# Reading a nanobody interface on a DUF1569 protein

The target was a DUF1569 domain-containing protein from Bacteroidota, possibly one domain of it: MPTIFDKKVKEAIIARIRSLNPNSQPLWGKMTVAQMARHCALCEAYYQGKFDLKRSILGRVIGKLALKGLLKDEQPGLRKNSPTPAAFLVDGNVGSLEEEKEKWIALIMQYDNLPVDHFVHWFFGKMTREEIGQFVYRHTDHHLRQFSA

The starting binder was a 124-residue nanobody: QVQLQESGGGLEQAGDSLRLSCAASGLTSSIYLDGWFRQAPGKEREFVAYISSSGSYTYYTNSVKGRFTISRDNAKNTVYLQMNSLKPEDTAVYYCARGDYFSIFGRPSSYDYWGQGTQVTVSS

Folding the sequences together gives this model.
Amino acid sequence: MPTIFDKKVKEAIIARIRSLNPNSQPLWGKMTVAQMARHCALCEAYYQGKFDLKRSILGRVIGKLALKGLLKDEQPGLRKNSPTPAAFLVDGNVGSLEEEKEKWIALIMQYDNLPVDHFVHWFFGKMTREEIGQFVYRHTDHHLRQFSA
Amino acid sequence: QVQLQESGGGLEQAGDSLRLSCAASGLTSSIYLDGWFRQAPGKEREFVAYISSSGSYTYYTNSVKGRFTISRDNAKNTVYLQMNSLKPEDTAVYYCARGDYFSIFGRPSSYDYWGQGTQVTVSS
């Protein structure tokens, strides 16, 4: 499983982000490309400890098993149109695509110096650094593929 | 609209302690970063520490880790920097800053609001 902490993986992700243009259309879901970039930037901020969320009751019961299954090569990847917590929903106006890409890329670059030494995900519970890196890659890759990038 | 005011700077001896305060006024979003930066004469402003709005997450630059502690009292809308084991190289003007969660820890230009600064001088 690729990880966002790998320099080549991160550079490839950044190149894919830069390839997005205002005409990029989603293969699924209803987000515009600029809304997707804002959504992903919010998720990066979350994984970097900028804010925390209340734990899911279901996540307390099955979160660690769900994470382990999601990160295995034999398990299904992220589902298209998966439910998103309200804190990550992007509706209404966002900045220009270039502004949103710039914010997102800056946060991707910040993974070189991840500021937190621990992280408790609202659903998965406590995540190791390796689990964070793999999930961030998986989530980012999912949304880039959503927009043929 | 948001105003930040630092206090608590002064002249100290190496090995002493000092506590800085940053009082915030005005309305912001409920989710923000607060940080401390410092600027020595002839140098660029550098990151010192940050704290999330809930206080759950903190981060420190390597040169202060273990000596400085950032904290907050949300009832007073105040952020603190406890500076222990002071060294002459800690001599600088200290600034508090506030930004949203898109702010980049080590990038001053990503923060929206700044205090005027408070001088800390550490003699050997």
């Amino acid at each position: 499983m690729p990880t966002i902490f790998d320099k080549k993986v991160k550079e490839a992700i950044i190149a894919r982000i830069r390839s997005l243009n205002p005409n990029s259309q989603p293969l699924w879901g209803k987000m515009t490309v600029a809304q997707m970039a804002r959504h992903c930037a919010l998720c990066e901020a979350y994984y970097q400890g900028k804010f925390d969320l209340k734990r899911s009751i279901l996540g307390r019961v099955i979160g660690k098993l769900a994470l382990k299954g999601l990160l295995k090569d034999e398990q299904p990847g992220l589902r298209k149109n998966s439910p998103t917590p309200a804190a990550f929903l992007v509706d209404g106006n966002v900045g220009s695509l270039e502004e949103e890409k710039e914010k997102w890329i800056a946060l991707i670059m910040q993974y070189d110096n991840l500021p937190v030494d621990h992280f408790v995900h609202w659903f998965f519970g406590k995540m190791t650094r390796e689990e964070i890196g793999q999930f961030v890659y998986r989530h980012t890759d999912h949304h880039l593929r959503q927009f043929s990038a | 609209q948001v105003q930040l005011q630092e206090s608590g700077g002064g002249l100290e001896q190496a090995g002493d302690s000092l506590r800085l305060s940053c009082a915030a006024s005005g309305l912001t979003s409920s989710i923000y970063l607060d940080g401390w930066f410092r600027q020595a004469p002839g140098k660029e402003r550098e990151f010192v520490a940050y704290i999330s709005s809930s206080g759950s997450y903190t981060y420190y630059t390597n040169s202060v880790k273990g000596r400085f502690t950032i904290s907050r009292d949300n009832a007073k809308n105040t952020v603190y920097l406890q500076m222990n084991s002071l060294k002459p190289e800690d001599t600088a003007v200290y600034y508090c800053a506030r930004g949203d969660y898109f702010s980049i820890f080590g990038r001053p230009s990503s923060y929206d609001y700044w205090g005027q600064g408070t001088q800390v001088t550490v003699s050997s």

The site comprised two target loops, Gly49 to Arg55 and Leu114 to Val120, beside helical residues including Arg38, Leu42, Ala87 and Leu107. Numbering is sequential along each chain and follows no antibody scheme. Every structure and outcome here was computed, not measured.

## 1. Tyr50 to Phe and Ser54 to Arg

These CDR2 replacements were predicted to be beneficial, and the candidate became the current lead. Position 50 exchanged a hydrogen bond to the target's Gly49 backbone for packing against its Lys50. Arg54 bonded through backbone to target Asp52 and lay along Leu53 and Lys54, despite the latter's like charge. Binder residues 52, 53 and 55 also gained bonds to Asp52, which may explain the pair's advantage.

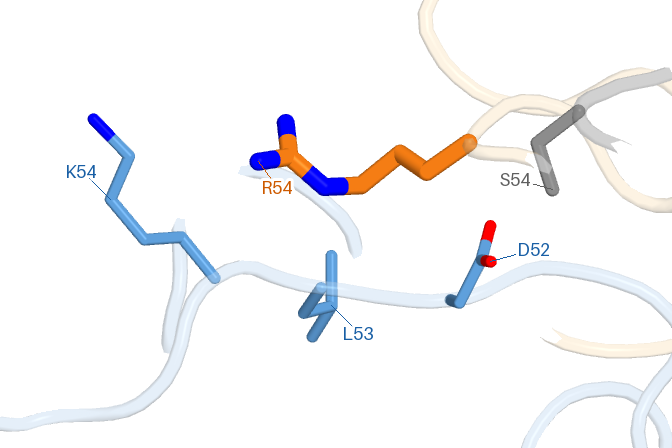
Ser54 to Arg beside target Asp52, Leu53 and Lys54, with the old side chain gray, the new one orange and target residues blue. Each close-up shows one of several predicted models, with close polar atoms joined by dashes; the text follows the consensus of the predictions, so the two can differ.

## 2. Gly55 to Ala and Tyr57 to His

This CDR2 pair underperformed the current lead in silico and was dropped. Ala55 lost glycine's backbone bond to target Asp52. His57 still met target Gly49 and Phe119, but gave up tyrosine's contacts with Asp52, Val116 and Val120. Either loss could have been responsible.

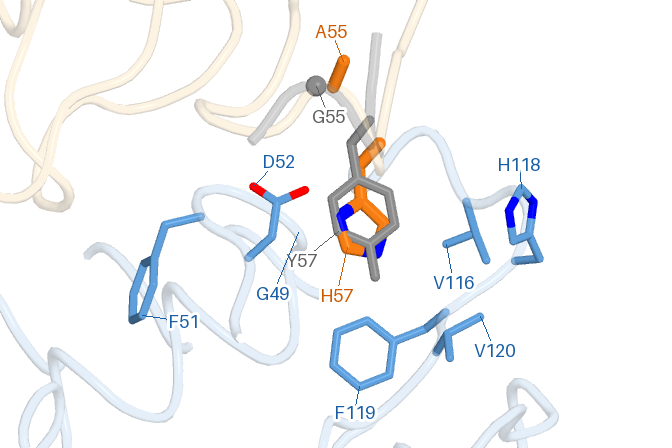
Tyr57 to His and Gly55 to Ala near target Gly49, Asp52, Val116, Phe119 and Val120.

## 3. Ser56 to Arg and Phe105 to Val

A large predicted gain made this candidate the current lead. In CDR2, Arg56 lost serine's side-chain bond to target Asp52 but kept the backbone bond and reached Val120. In CDR3, the smaller Val105 stayed against target Pro115 and left Lys50. Neither replacement could be credited alone.

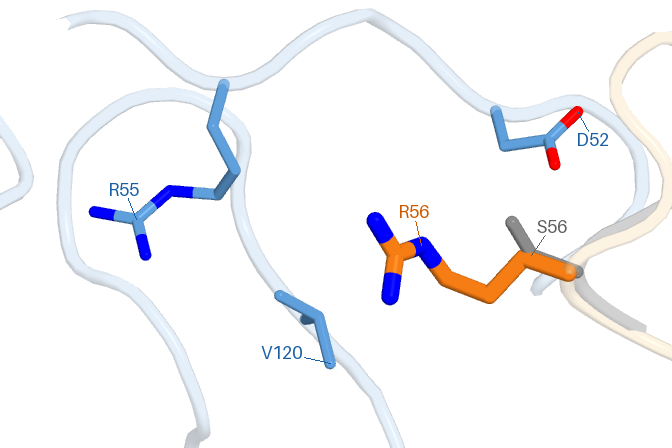
Ser56 to Arg with target Asp52, Arg55 and Val120.

## 4. Tyr57 to Asn

Asparagine was predicted to be deleterious, so tyrosine stayed. Tyr57 had spanned both target loops, touching Gly49, Asp52, Val116, His118 and Phe119 and hydrogen-bonding to the Val120 backbone. Asn57 reached only Gly49, where a new hydrogen bond apparently could not replace the ring's broad packing.

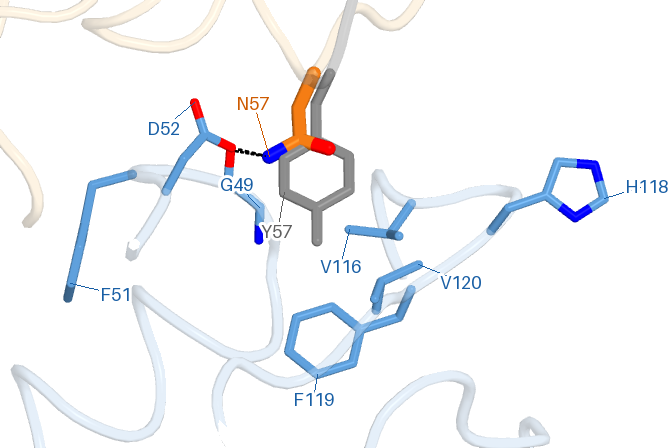
Tyr57 to Asn among target Gly49, Asp52, Val116, His118, Phe119 and Val120.

## 5. Arg54 to Ser and Arg56 to Ser

Restoring both serines brought a large predicted loss, and the arginines were kept. Each serine hydrogen-bonded to target Asp52, but the backbone bonds disappeared, along with packing on target Leu53, Lys54 and Val120. Binder Ser52 also lost its contacts, suggesting that the loop had loosened more widely.

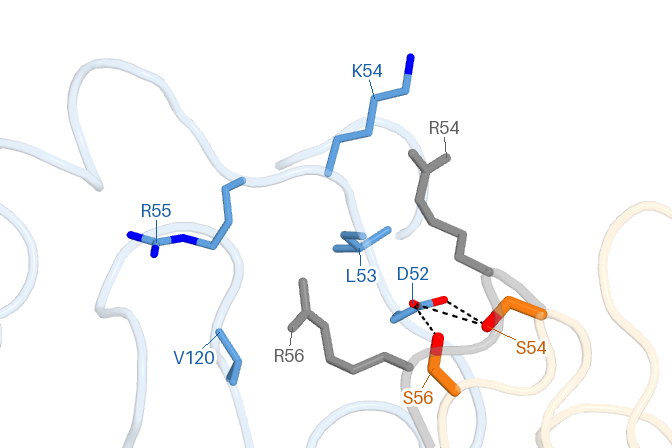
Arg54 to Ser and Arg56 to Ser near target Asp52, Leu53, Lys54 and Val120.

## 6. Ile31 to Pro and Arg56 to Gly

The pair was predicted to be neutral and was not adopted. Pro31, in CDR1, remained on target Phe51 and traded Ala87 for Leu42, preserving a nonpolar contact. Gly56 lost arginine's packing but kept the backbone bond to target Asp52. Unless proline compensated, the side chain at 56 probably contributed little.

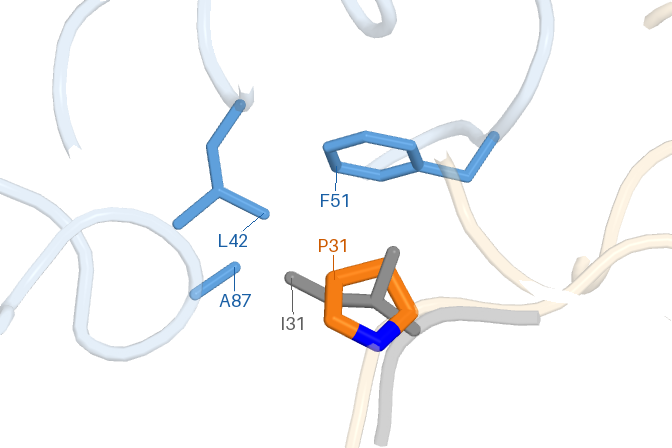
Ile31 to Pro beside target Leu42, Phe51 and Ala87.

## 7. Phe50 to Tyr and Tyr57 to Arg

This candidate heavily underperformed in silico and was set aside. Tyr50 rested against target Lys50, as phenylalanine had. Arg57 touched target Gly49 and bonded to the His118 backbone, but lost the ring's other contacts. The binder also shifted, with its Ile31 and Ser52 leaving target Phe51, so the damage may have extended beyond either replacement.

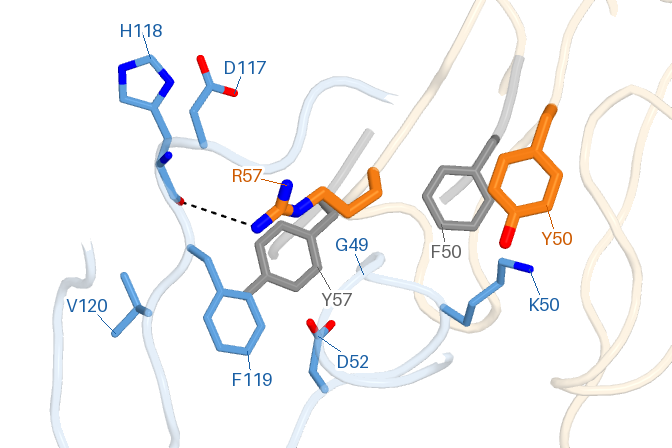
Tyr57 to Arg and Phe50 to Tyr near target Gly49, Lys50, His118 and Phe119.

## 8. Tyr57 to Asp

Aspartate was predicted to be strongly deleterious, leaving the current lead unchanged. No reliable binding arrangement emerged, so new contacts could not be read. Plausibly, removing the ring cost its packing while also placing a negative charge near target Asp52.

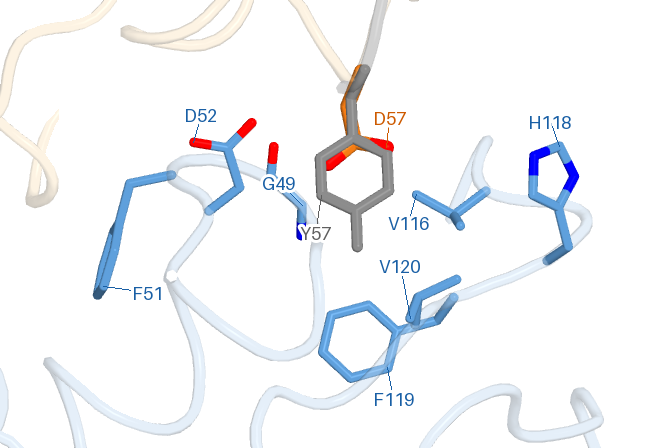
Tyr57 to Asp with target Gly49, Asp52, Val116, Phe119 and Val120.

## 9. Leu33 to His and Ser52 to Arg

These replacements gave a large predicted loss and were discarded. Leu33, in CDR1, had packed against target Lys50, while Ser52, in CDR2, had touched target Phe51 and bonded to Asp52. The candidate could not be placed with confidence. Arginine may have crowded serine's space, or histidine may have suited the lysine poorly.

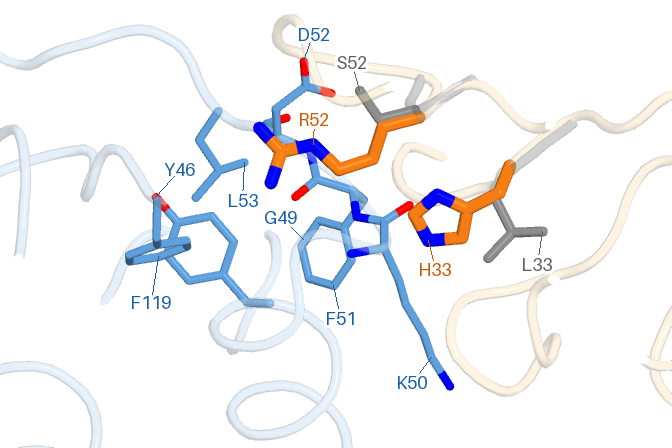
Ser52 to Arg and Leu33 to His, laid onto the earlier design's pose, near target Lys50, Phe51 and Asp52.

## 10. Val105 to Thr

Threonine underperformed by a wide margin in silico, and valine remained. Val105 had rested on target Pro115, whereas the candidate's placement was uncertain. Threonine has nearly valine's shape, with a hydroxyl replacing one methyl, so the result suggested that this spot prefers a nonpolar partner.

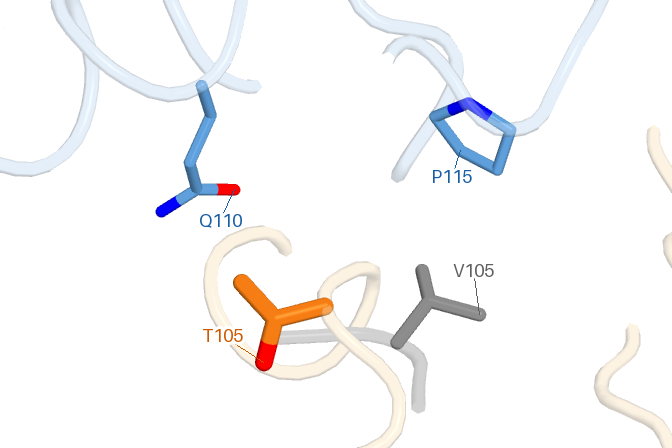
Val105 to Thr, laid onto the earlier design's pose, beside target Gln110 and Pro115.

## 11. Tyr59 to Lys

A predicted gain followed this CDR2 replacement, and the candidate became the current lead. Lysine packed against target Pro115 just as tyrosine had, presumably through its hydrocarbon stem, and binder Ile31 picked up target Leu42. These small differences did not clearly explain the gain.

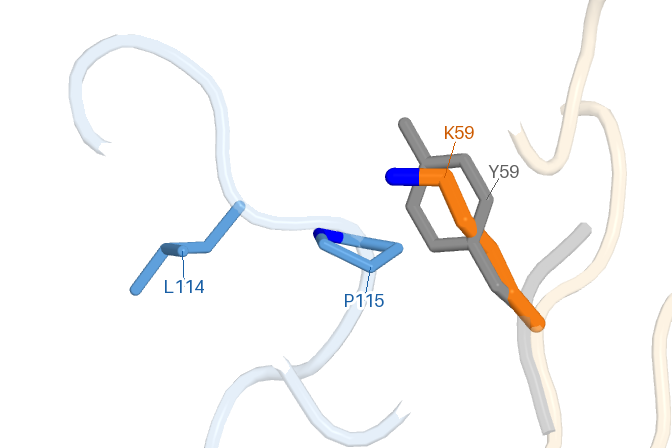
Tyr59 to Lys beside target Leu114 and Pro115.

## 12. Ser53 to Asp

This CDR2 replacement was predicted to be strongly deleterious and was not kept. Ser53 had bonded to target Asp52 through both backbone and side chain. Asp53 lost those bonds and touched target Phe51, with its carboxylate close to that of Asp52, probably causing repulsion. Binder Arg56 gained a salt bridge to Asp52, but binder Ile31 lost its packing.

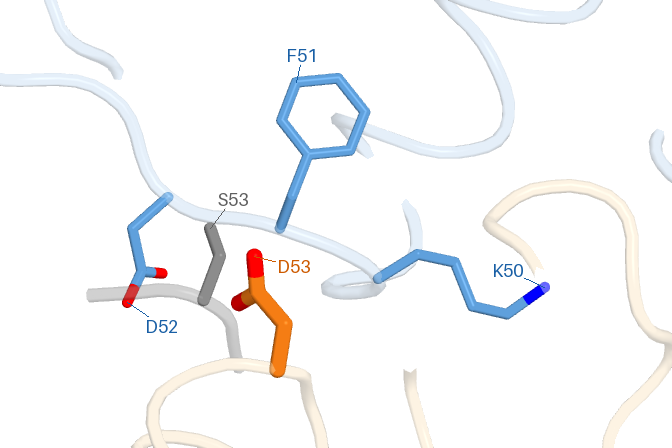
Ser53 to Asp near target Lys50, Phe51 and Asp52.

## 13. Phe102 to Tyr

The added hydroxyl in CDR3 was predicted to be neutral, and phenylalanine was retained. Phe102 had lain against the target helix at Lys103, Ala106 and Leu107, while Tyr102 touched only Lys103. This contact seemed to tolerate some variation.

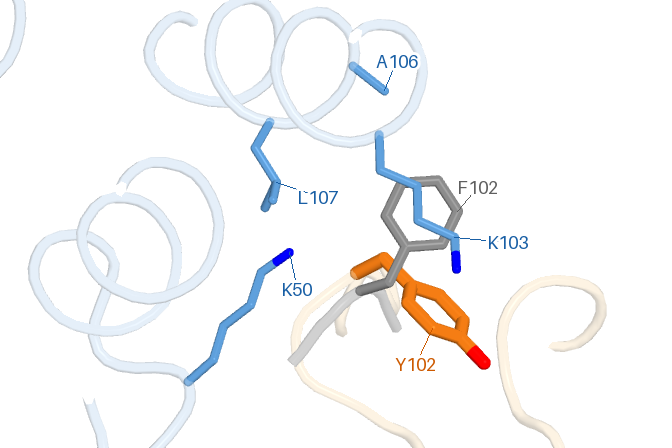
Phe102 to Tyr with target Lys103, Ala106 and Leu107.

## 14. Phe50 to Ile and Arg54 to Ala

Together these produced a large predicted loss, so neither was carried forward. Ile50 no longer held steady contact with target Lys50. Ala54 touched target Asp52 but lost the backbone bond and the reach to Leu53 and Lys54. Both shorter side chains gave up contacts, and their shares could not be separated.

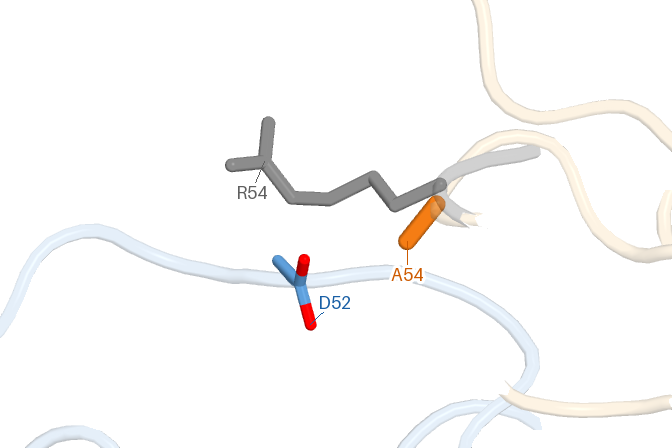
Arg54 to Ala beside target Asp52, with the old binder laid onto the new pose.

## 15. Ile31 to Glu and Ser103 to Phe

The candidate markedly underperformed in silico, and the current lead stood. Ile31 had covered target Leu42, Phe51 and Ala87, whereas Glu31 only grazed Ala87. Phe103, in CDR3, kept serine's backbone bond to target Lys50. A charge facing a nonpolar patch was a plausible cause, although the added bulk at 103 could also have mattered.

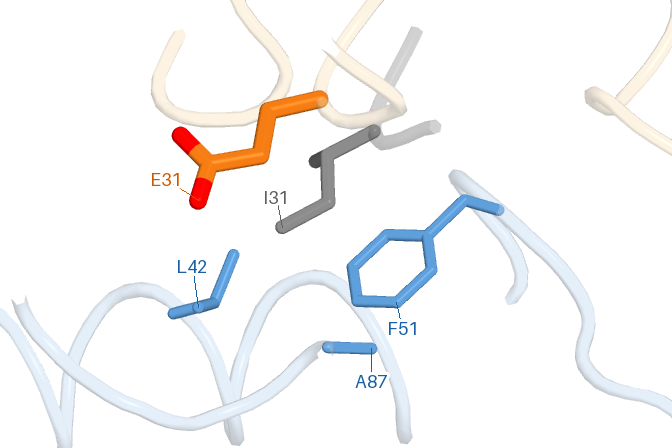
Ile31 to Glu near target Leu42, Phe51 and Ala87.

## What this target wants from a binder

The best design was candidate 11, which far outperformed the start in silico and had a confidently predicted interface. It carried Phe50, Arg54, Arg56, Lys59 and Val105: QVQLQESGGGLEQAGDSLRLSCAASGLTSSIYLDGWFRQAPGKEREFVAFISSRGRYTKYTNSVKGRFTISRDNAKNTVYLQMNSLKPEDTAVYYCARGDYFSIVGRPSSYDYWGQGTQVTVSS

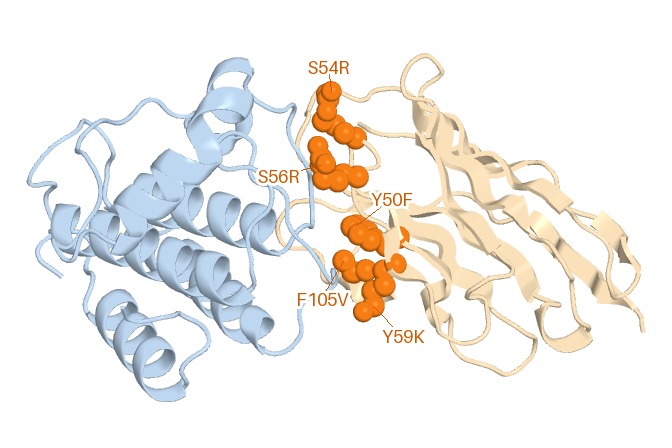
The final complex, with the target pale blue, the binder pale orange and side chains that differ from the start as orange spheres.

The predictions favored a CDR2 whose residues 52 to 56 surround target Asp52 with hydrogen bonds, many through backbone. Serine suited binder position 53, and tyrosine at 57 bridged the two target loops. Results from paired replacements also supported Ser52, Gly55, a long arginine at 54 and phenylalanine at 50, while 56 appeared more permissive.

Around this core, the predictions favored nonpolar binder residues at 31, facing target Leu42 and Phe51, and at 105, facing target Pro115. Lysine was preferred to tyrosine at binder position 59, and either phenylalanine or tyrosine served at 102. Binder Tyr101 and the Ser103 backbone supplied further contacts. The predictions argued against acidic side chains near target Asp52, giving up the tyrosine at binder position 57, and introducing polar groups at 105 or, less certainly, 31.